Mutating a minibinder against glutathione reductase

The surface of bacterial glutathione reductase covered by this binder is largely acidic, with aspartates and glutamates surrounding an arginine and a few aromatic side chains. The 91-residue minibinder lies across it using its third and fourth helices and the loop between them.

Target sequence: MNLELIRNALSSSDSESIQTLLDDEETVFWVDWREEDDVLVEYCEEILQTGELSAEELDADNEAGFELFVQYQERRIKVPLETGEGDRHITLVSINQVLKPDYEIRFCIDSNGSDTLAFLPLPTTDWQALESEFGEAVDKHFYRLSDKPNLFTDQVNF

Starting binder sequence: ELEELFLDFLEKVRDVFAFFDFDLEAFAEIAAGLTDEERFDYFIEYVDQAMDSFYAQRKSRRSPDRKEKKKIFKSLLRMKRRIIKAREEAR

Predicted starting complex, target first:
């Protein structure tokens, strides 16, 4: 991951700096709503390089035929899928839950407006340092994930 | 640079052909008759249709071709982002 690209985007807010950040696949990962949920965990691990973040799909007697678990260190949680169907948003929220308090994924607001959205995972200490240095600018560019709104299915105004 | 992007797109569409009945020659002939602005939209629409088809045709998550489908899907996603970026820069 490249903190300098993030700092450049926060300091300038110009489209070139933002585009450079969003194009760096070692810093930001992209999620399309048609992707499988377990792949999101792989994308996040490719950036964070924790060596300890993984996903497990197990056969289940439900409509989708599977359940999804996310694991980090000794913590393992089941992604709360309503019907056993996939949900990229709730999977991202679940990744954040298992990574807490070491890391946090935030939504890159500048990627909004398409079927494919960008996300930035960082150590929480790096988020705190960025917030200390740039204040409000962090919230202009990076949105904290919660159960609602669903970034892929809901209309969200930023 | 746009011509290279469009040629690279046509090459990647060939990979999708292995999974769908697709007439690459007809697709390229249509694209050749479009303006750059129309090509951006045409290629983006094609990528979305391909992604929709992969999603609709998803097999058992244990099927032997699942890894290949993930690679093709990721390649299409990267190409879609490149086309969208080029369209924004051209505006």
């Amino acid at each position: 991951m490249n903190l300098e690209l993030i700092r450049n985007a926060l300091s300038s807010s110009d489209s070139e700096s933002i585009q450079t950040l969003l194009d760096d696949e070692e810093t930001v990962f992209w999620v399309d709503w048609r992707e499988e949920d377990d792949v999101l965990v792989e994308y996040c691990e490719e950036i964070l390089q924790t060596g300890e973040l993984s996903a497990e799909e197990l056969d289940a007697d439900n409509e989708a035929g599977f359940e999804l678990f996310v694991q980090y260190q000794e913590r393992r949680i089941k992604v709360p899928l309503e019907t056993g169907e996939g949900d990229r948003h709730i999977t991202l929220v679940s990744i954040n839950q298992v990574l807490k308090p070491d890391y946090e994924i935030r939504f890159c607001i500048d990627s909004n407006g398409s079927d494919t959205l960008a996300f930035l995972p960082l150590p929480t200490t790096d988020w705190q340092a960025l917030e200390s240095e740039f204040g409000e600018a962090v919230d202009k560019h990076f949105y904290r994930l919660s159960d609602k709104p669903n970034l892929f299915t809901d209309q969200v105004n930023f | 640079e746009l011509e290279e992007l469009f040629l690279d797109f046509l090459e990647k569409v060939r990979d999708v052909f292995a999974f769908f009945d697709f007439d690459l020659e007809a697709f390229a002939e249509i694209a050749a008759g479009l303006t750059d602005e129309e090509r951006f939209d045409y290629f983006i629409e094609y990528v979305d249709q391909a992604m929709d088809s992969f999603y609709a045709q998803r097999k058992s998550r244990r099927s032997p071709d699942r890894k290949e489908k993930k690679k093709i899907f990721k390649s299409l996603l990267r190409m879609k982002r490149r086309i969208i970026k080029a369209r924004e820069e051209a505006r």

All structures and outcomes here are computed, and none has been confirmed by experiment.

Trial 1. What consequence does R66K have for binding to the target? Prediction: Essentially none, and the starting design stays. In helix 4, the binder's Arg66 forms salt bridges with the target's Glu36, Asp38 and Glu57. Lysine loses the bridge to Asp38 but keeps the others, which suggests that either positive side chain can serve here.

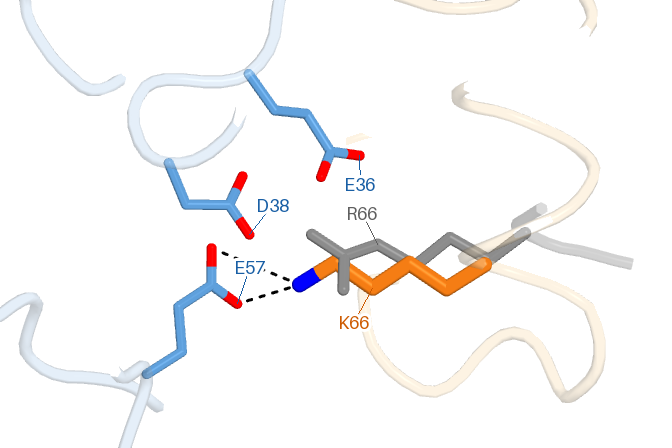
R66K beside target Glu36, Asp38 and Glu57, with the old side chain in gray, the new one in orange and target residues in blue. Throughout, dashed lines are the polar contacts of just the one model drawn; some don't hold up in repeat predictions, and the text doesn't count them.

Trial 2. Would the V16A variant bind less well than the best design so far? Prediction: No, it would bind better, and V16A is carried forward. Neither valine nor the smaller alanine at this helix 1 position makes lasting contact with the target, so the contacts do not explain the gain.

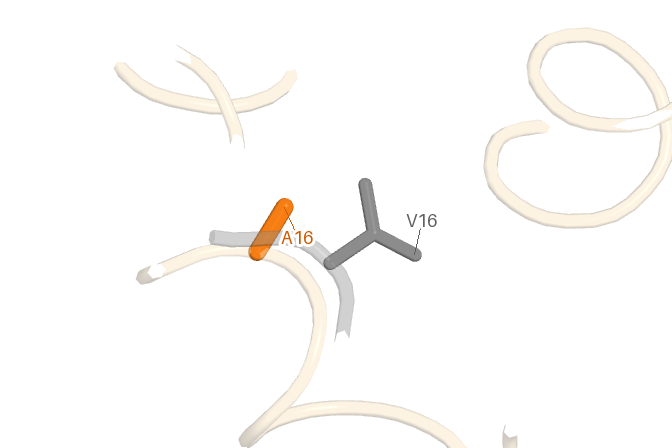
V16A, with no target residue near enough to draw.

Trial 3. How is R78K with R81I expected to compare with the best design so far? Prediction: Binding is likely much impaired, and both are dropped. In helix 4, Lys78 preserves the salt bridge to target Glu25. Ile81 still rests against target Trp30 but cannot form arginine's bridge to target Asp23. Position 81 undergoes the larger chemical change, although this trial cannot separate the two mutations.

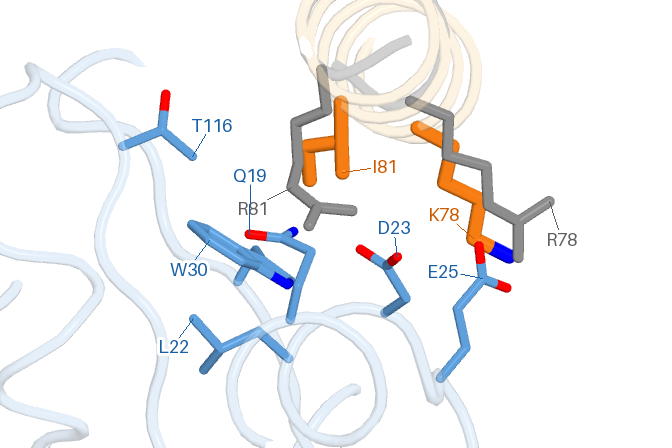
R78K and R81I with target Gln19, Leu22, Asp23, Glu25, Trp30 and Thr116.

Trial 4. What is the binding outcome of E88R? Prediction: An improvement, and the mutation is kept. The binder's Glu88, in helix 4, has no stable target partner, whereas arginine lies against target Gln19, hydrogen-bonds to it and pairs with target Asp23. Reversing the charge plausibly suits this acidic patch. Among other shifts, binder Arg58 gains hydrogen bonds to the target backbone at Arg34 and Glu35, and binder Arg81 gives up its own bridge to Asp23.

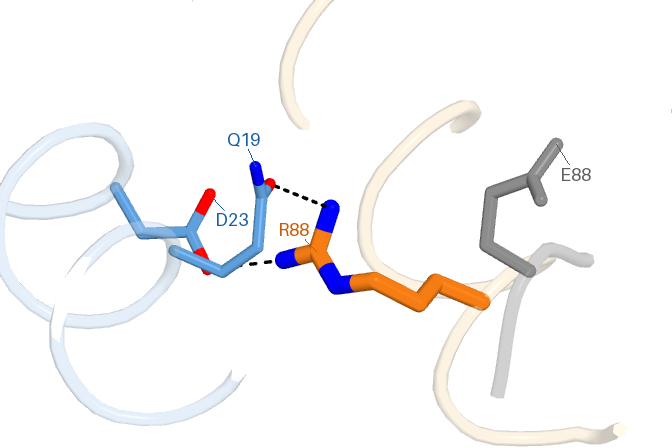
E88R near target Gln19 and Asp23, with the old binder laid onto the new pose.

Trial 5. Do K80R and R81S together disrupt association with the target? Prediction: Yes, severely, and neither is retained. In helix 4, Lys80 sits near the like charge of target Arg34, while its replacement only grazes target Thr116. The short Ser81 loses arginine's packing against target Trp30. That loss is a plausible cause, though K80R may contribute.

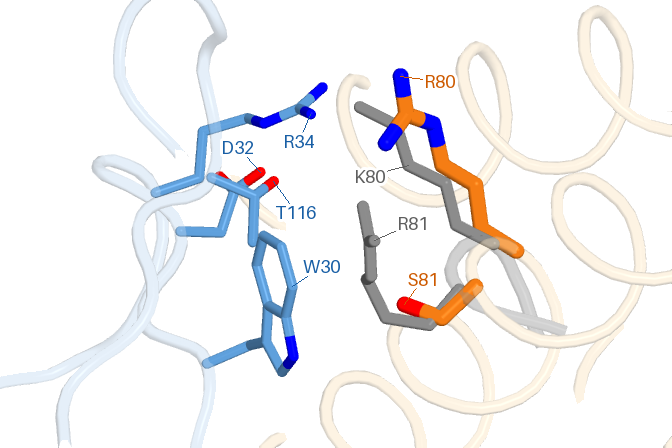
K80R and R81S with target Trp30, Asp32, Arg34 and Thr116.

Trial 6. How is the thermodynamic favorability of binding affected by Y55D with R82H? Prediction: It goes down, and the pair is set aside. Tyr55, in helix 3, leans on target Trp33 and Arg34. Aspartate still touches both, but offers less surface and brings negative charge to an acidic region. This may outweigh the hydrogen bond from binder His82 to target Glu25, which Arg82 only brushes, but neither mutation is tested alone.

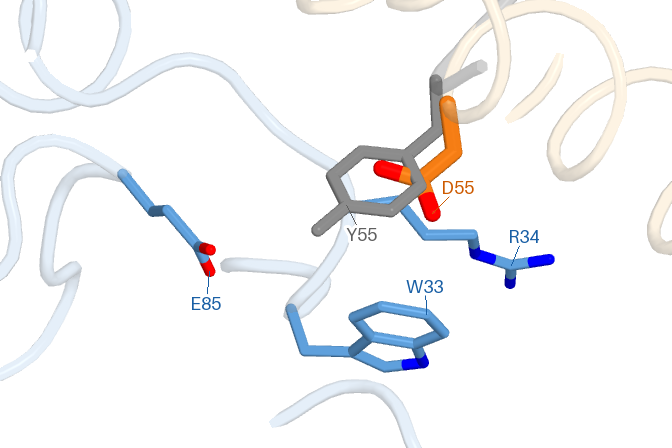
Y55D with target Trp33, Arg34 and Glu85.

Trial 7. What consequence do M51F and K74R have for binding? Prediction: Binding becomes stronger, and both are carried forward. In helix 3, Phe51 meets target Asp32 and Arg34 as methionine does, perhaps more snugly with its flat, rigid ring. In helix 4, Arg74 keeps lysine's packing against target Tyr43 and its bridge to Glu46, while losing the bridge to Glu42. The gain could come from either mutation or both.

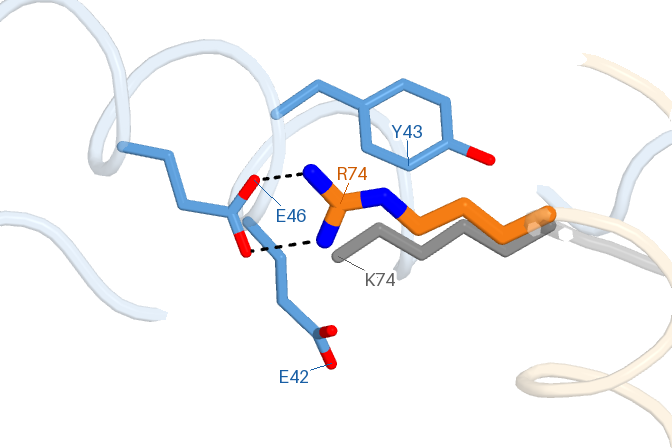
K74R with target Glu42, Tyr43 and Glu46.

Trial 8. Would the R81V variant bind less well than the best design so far? Prediction: Yes, far less well, so arginine stays. Binder Arg81 lies against target Trp30, and a short, branched valine probably cannot cover that ring as a long arginine can. The variant cannot be placed reliably on the target, leaving its contacts unknown.

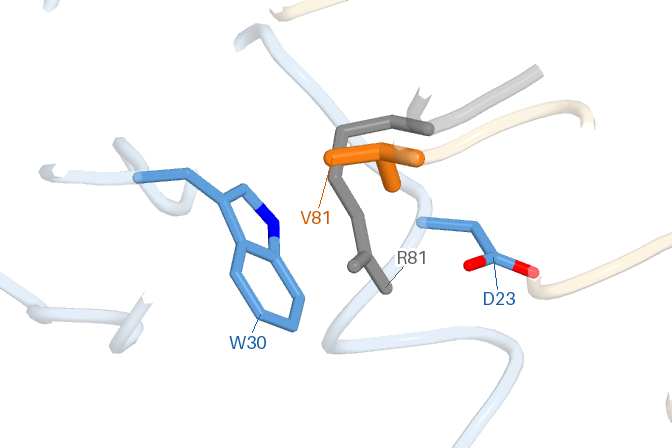
R81V with target Asp23 and Trp30.

Trial 9. What is the expected outcome of S63K relative to the best design so far? Prediction: Binding is likely much impaired, and serine is retained. Neither residue at this loop position steadily touches the target, yet nearby binder Arg61 loses its bridge to target Glu57 and its packing against Phe66. An altered loop shape may be responsible.

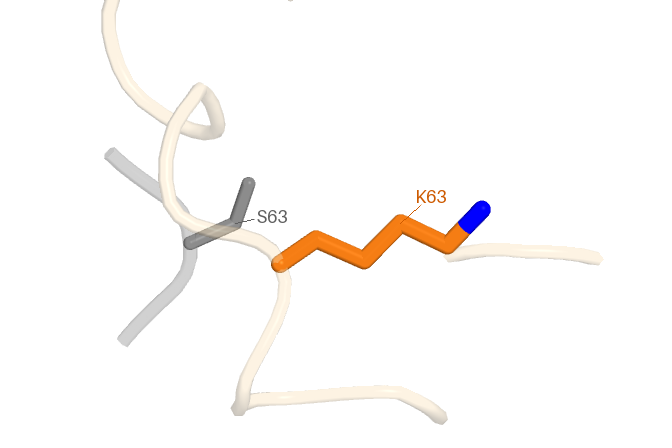
S63K, with no target residue close enough to show.

Trial 10. What is the binding outcome of F19M? Prediction: No meaningful shift, and the mutation is not adopted. One hydrophobic side chain replaces another in helix 1, and neither has a persistent target contact.

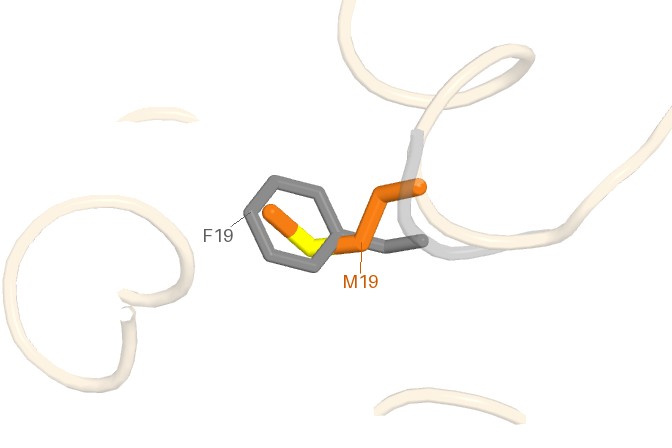
F19M, with no target residue within drawing range.

Trial 11. Does V13L disrupt the binder's association with the target? Prediction: No, association is about the same, and valine stays. Leucine adds a little bulk to helix 1 but, like valine, does not steadily engage the target.

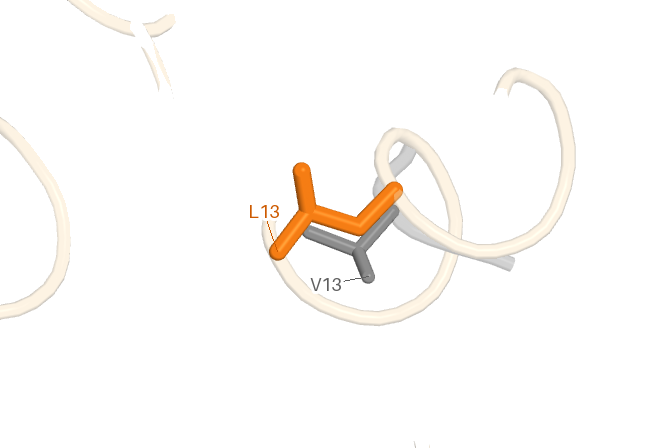
V13L, with no target residue near enough to appear.

Trial 12. How is the favorability of binding affected by D52Q with R78N? Prediction: It falls sharply, and both are discarded. Binder Asp52, in helix 3, pairs with target Arg34, while binder Arg78 pairs with target Glu25. Gln52 merely skims target Trp33 and Arg34, and Asn78 has no regular partner. Removing these complementary charges probably explains the fall, with each mutation's share unknown.

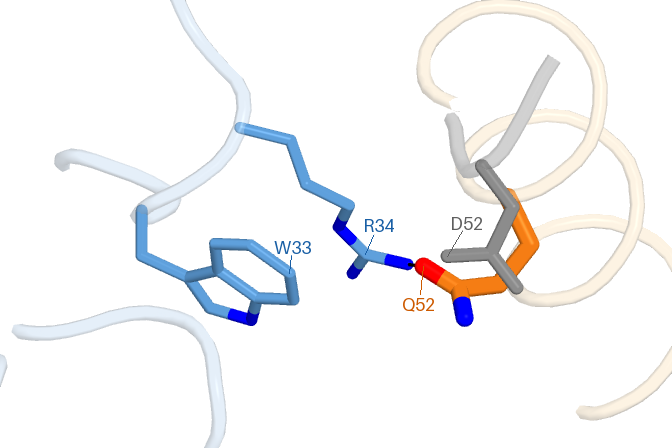
D52Q with target Trp33 and Arg34.

Trial 13. What consequence does F73E have for binding? Prediction: Binding becomes much weaker, so phenylalanine remains. From helix 4, Phe73 nestles against target Asp32, Arg34 and Glu35, and glutamate holds none of these contacts. The likely costs are the missing ring and a negative charge facing acidic neighbors.

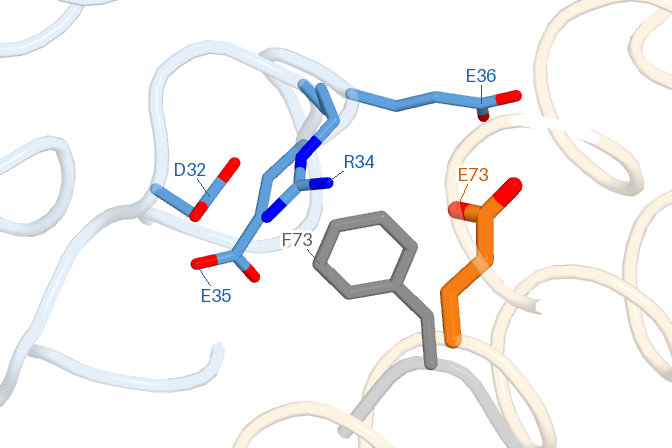
F73E with target Asp32, Arg34, Glu35 and Glu36.

Trial 14. Would the F43R variant bind less well than the best design so far? Prediction: Yes, less well, and it is dropped. Position 43, in helix 3, has no consistent target contact before or after. A charge in place of a hydrophobic ring may disturb the binder's own packing. In keeping with an indirect effect, binder Phe73 loses touch with target Asp32, and contacts shift at binder Arg58 and Leu77.

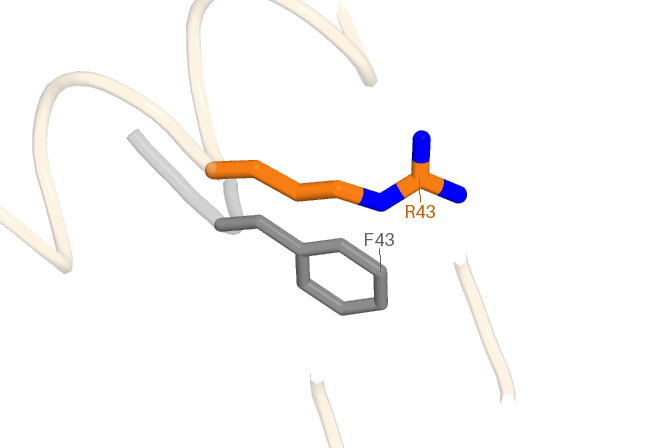
F43R, with no target residue close enough to draw.

Trial 15. How is R66K with R81V expected to compare with the best design so far? Prediction: Binding is likely much impaired, and neither is kept. Binder Arg66 bridges to target Glu36 and Glu57, and binder Arg81 rests on target Trp30, but the variant's placement is too uncertain to assign new contacts. R66K alone is neutral in the starting design and R81V alone is very damaging, so valine is the probable cause.

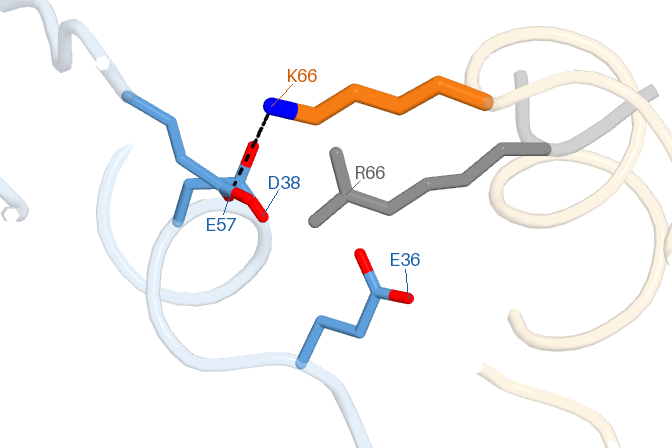
R66K with target Glu36, Asp38 and Glu57.

Trial 16. What is the binding outcome of F51W? Prediction: A large reduction, and phenylalanine stays. Tryptophan still sits against target Asp32 and Arg34, but binder Phe73 loses contact with Asp32, and binder Arg58 loses its hydrogen bond to the backbone of target Glu85. Since methionine and phenylalanine both fit, the larger ring may be displacing neighboring contacts.

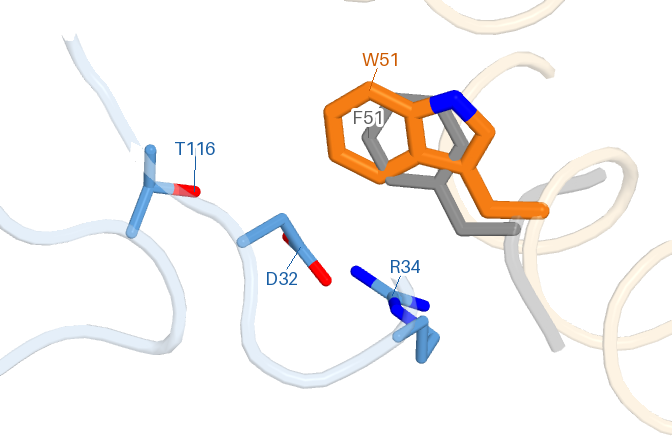
F51W with target Asp32, Arg34 and Thr116.

The best design overall comes from trial 7. It carries V16A, M51F, K74R and E88R, has a confidently modelled interface and is predicted to bind far better than the starting design.

Final binder sequence: ELEELFLDFLEKVRDAFAFFDFDLEAFAEIAAGLTDEERFDYFIEYVDQAFDSFYAQRKSRRSPDRKEKKKIFRSLLRMKRRIIKARREAR

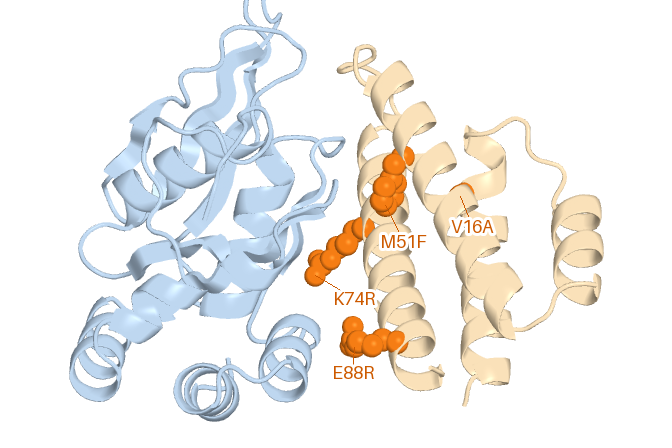
The final complex, with the target in pale blue, the binder in pale orange and side chains that differ from the start as orange spheres.

The predictions favor a binder that surrounds the target's Arg34 with acidic and aromatic side chains. The binder's Asp48 and Asp52 supply the salt bridges, while its Phe51, Tyr55 and Phe73 supply the packing. Single mutations support phenylalanine over glutamate at 73 and over tryptophan at 51. The evidence for Asp52 and Tyr55 comes from paired mutations, and that for Asp48 from modelled contacts alone.

Along the binder's loop and helix 4, the predictions favor long, positive side chains facing the target's acids: Arg61, arginine or lysine at 66, Lys70, Arg74, Arg78 and Arg88. They also favor Arg81 against target Trp30, since every variant that replaces it fares far worse. Away from the interface, they prefer alanine to valine at binder position 16, for reasons the contacts leave open.

The changes to avoid in the binder, on these predictions, are shorter side chains at 81, acids in place of the interface aromatics, excess bulk at 51 and neutralizing 52 and 78 together. Lysine at 63 and arginine at 43 are also disfavored, even though neither steadily touches the target.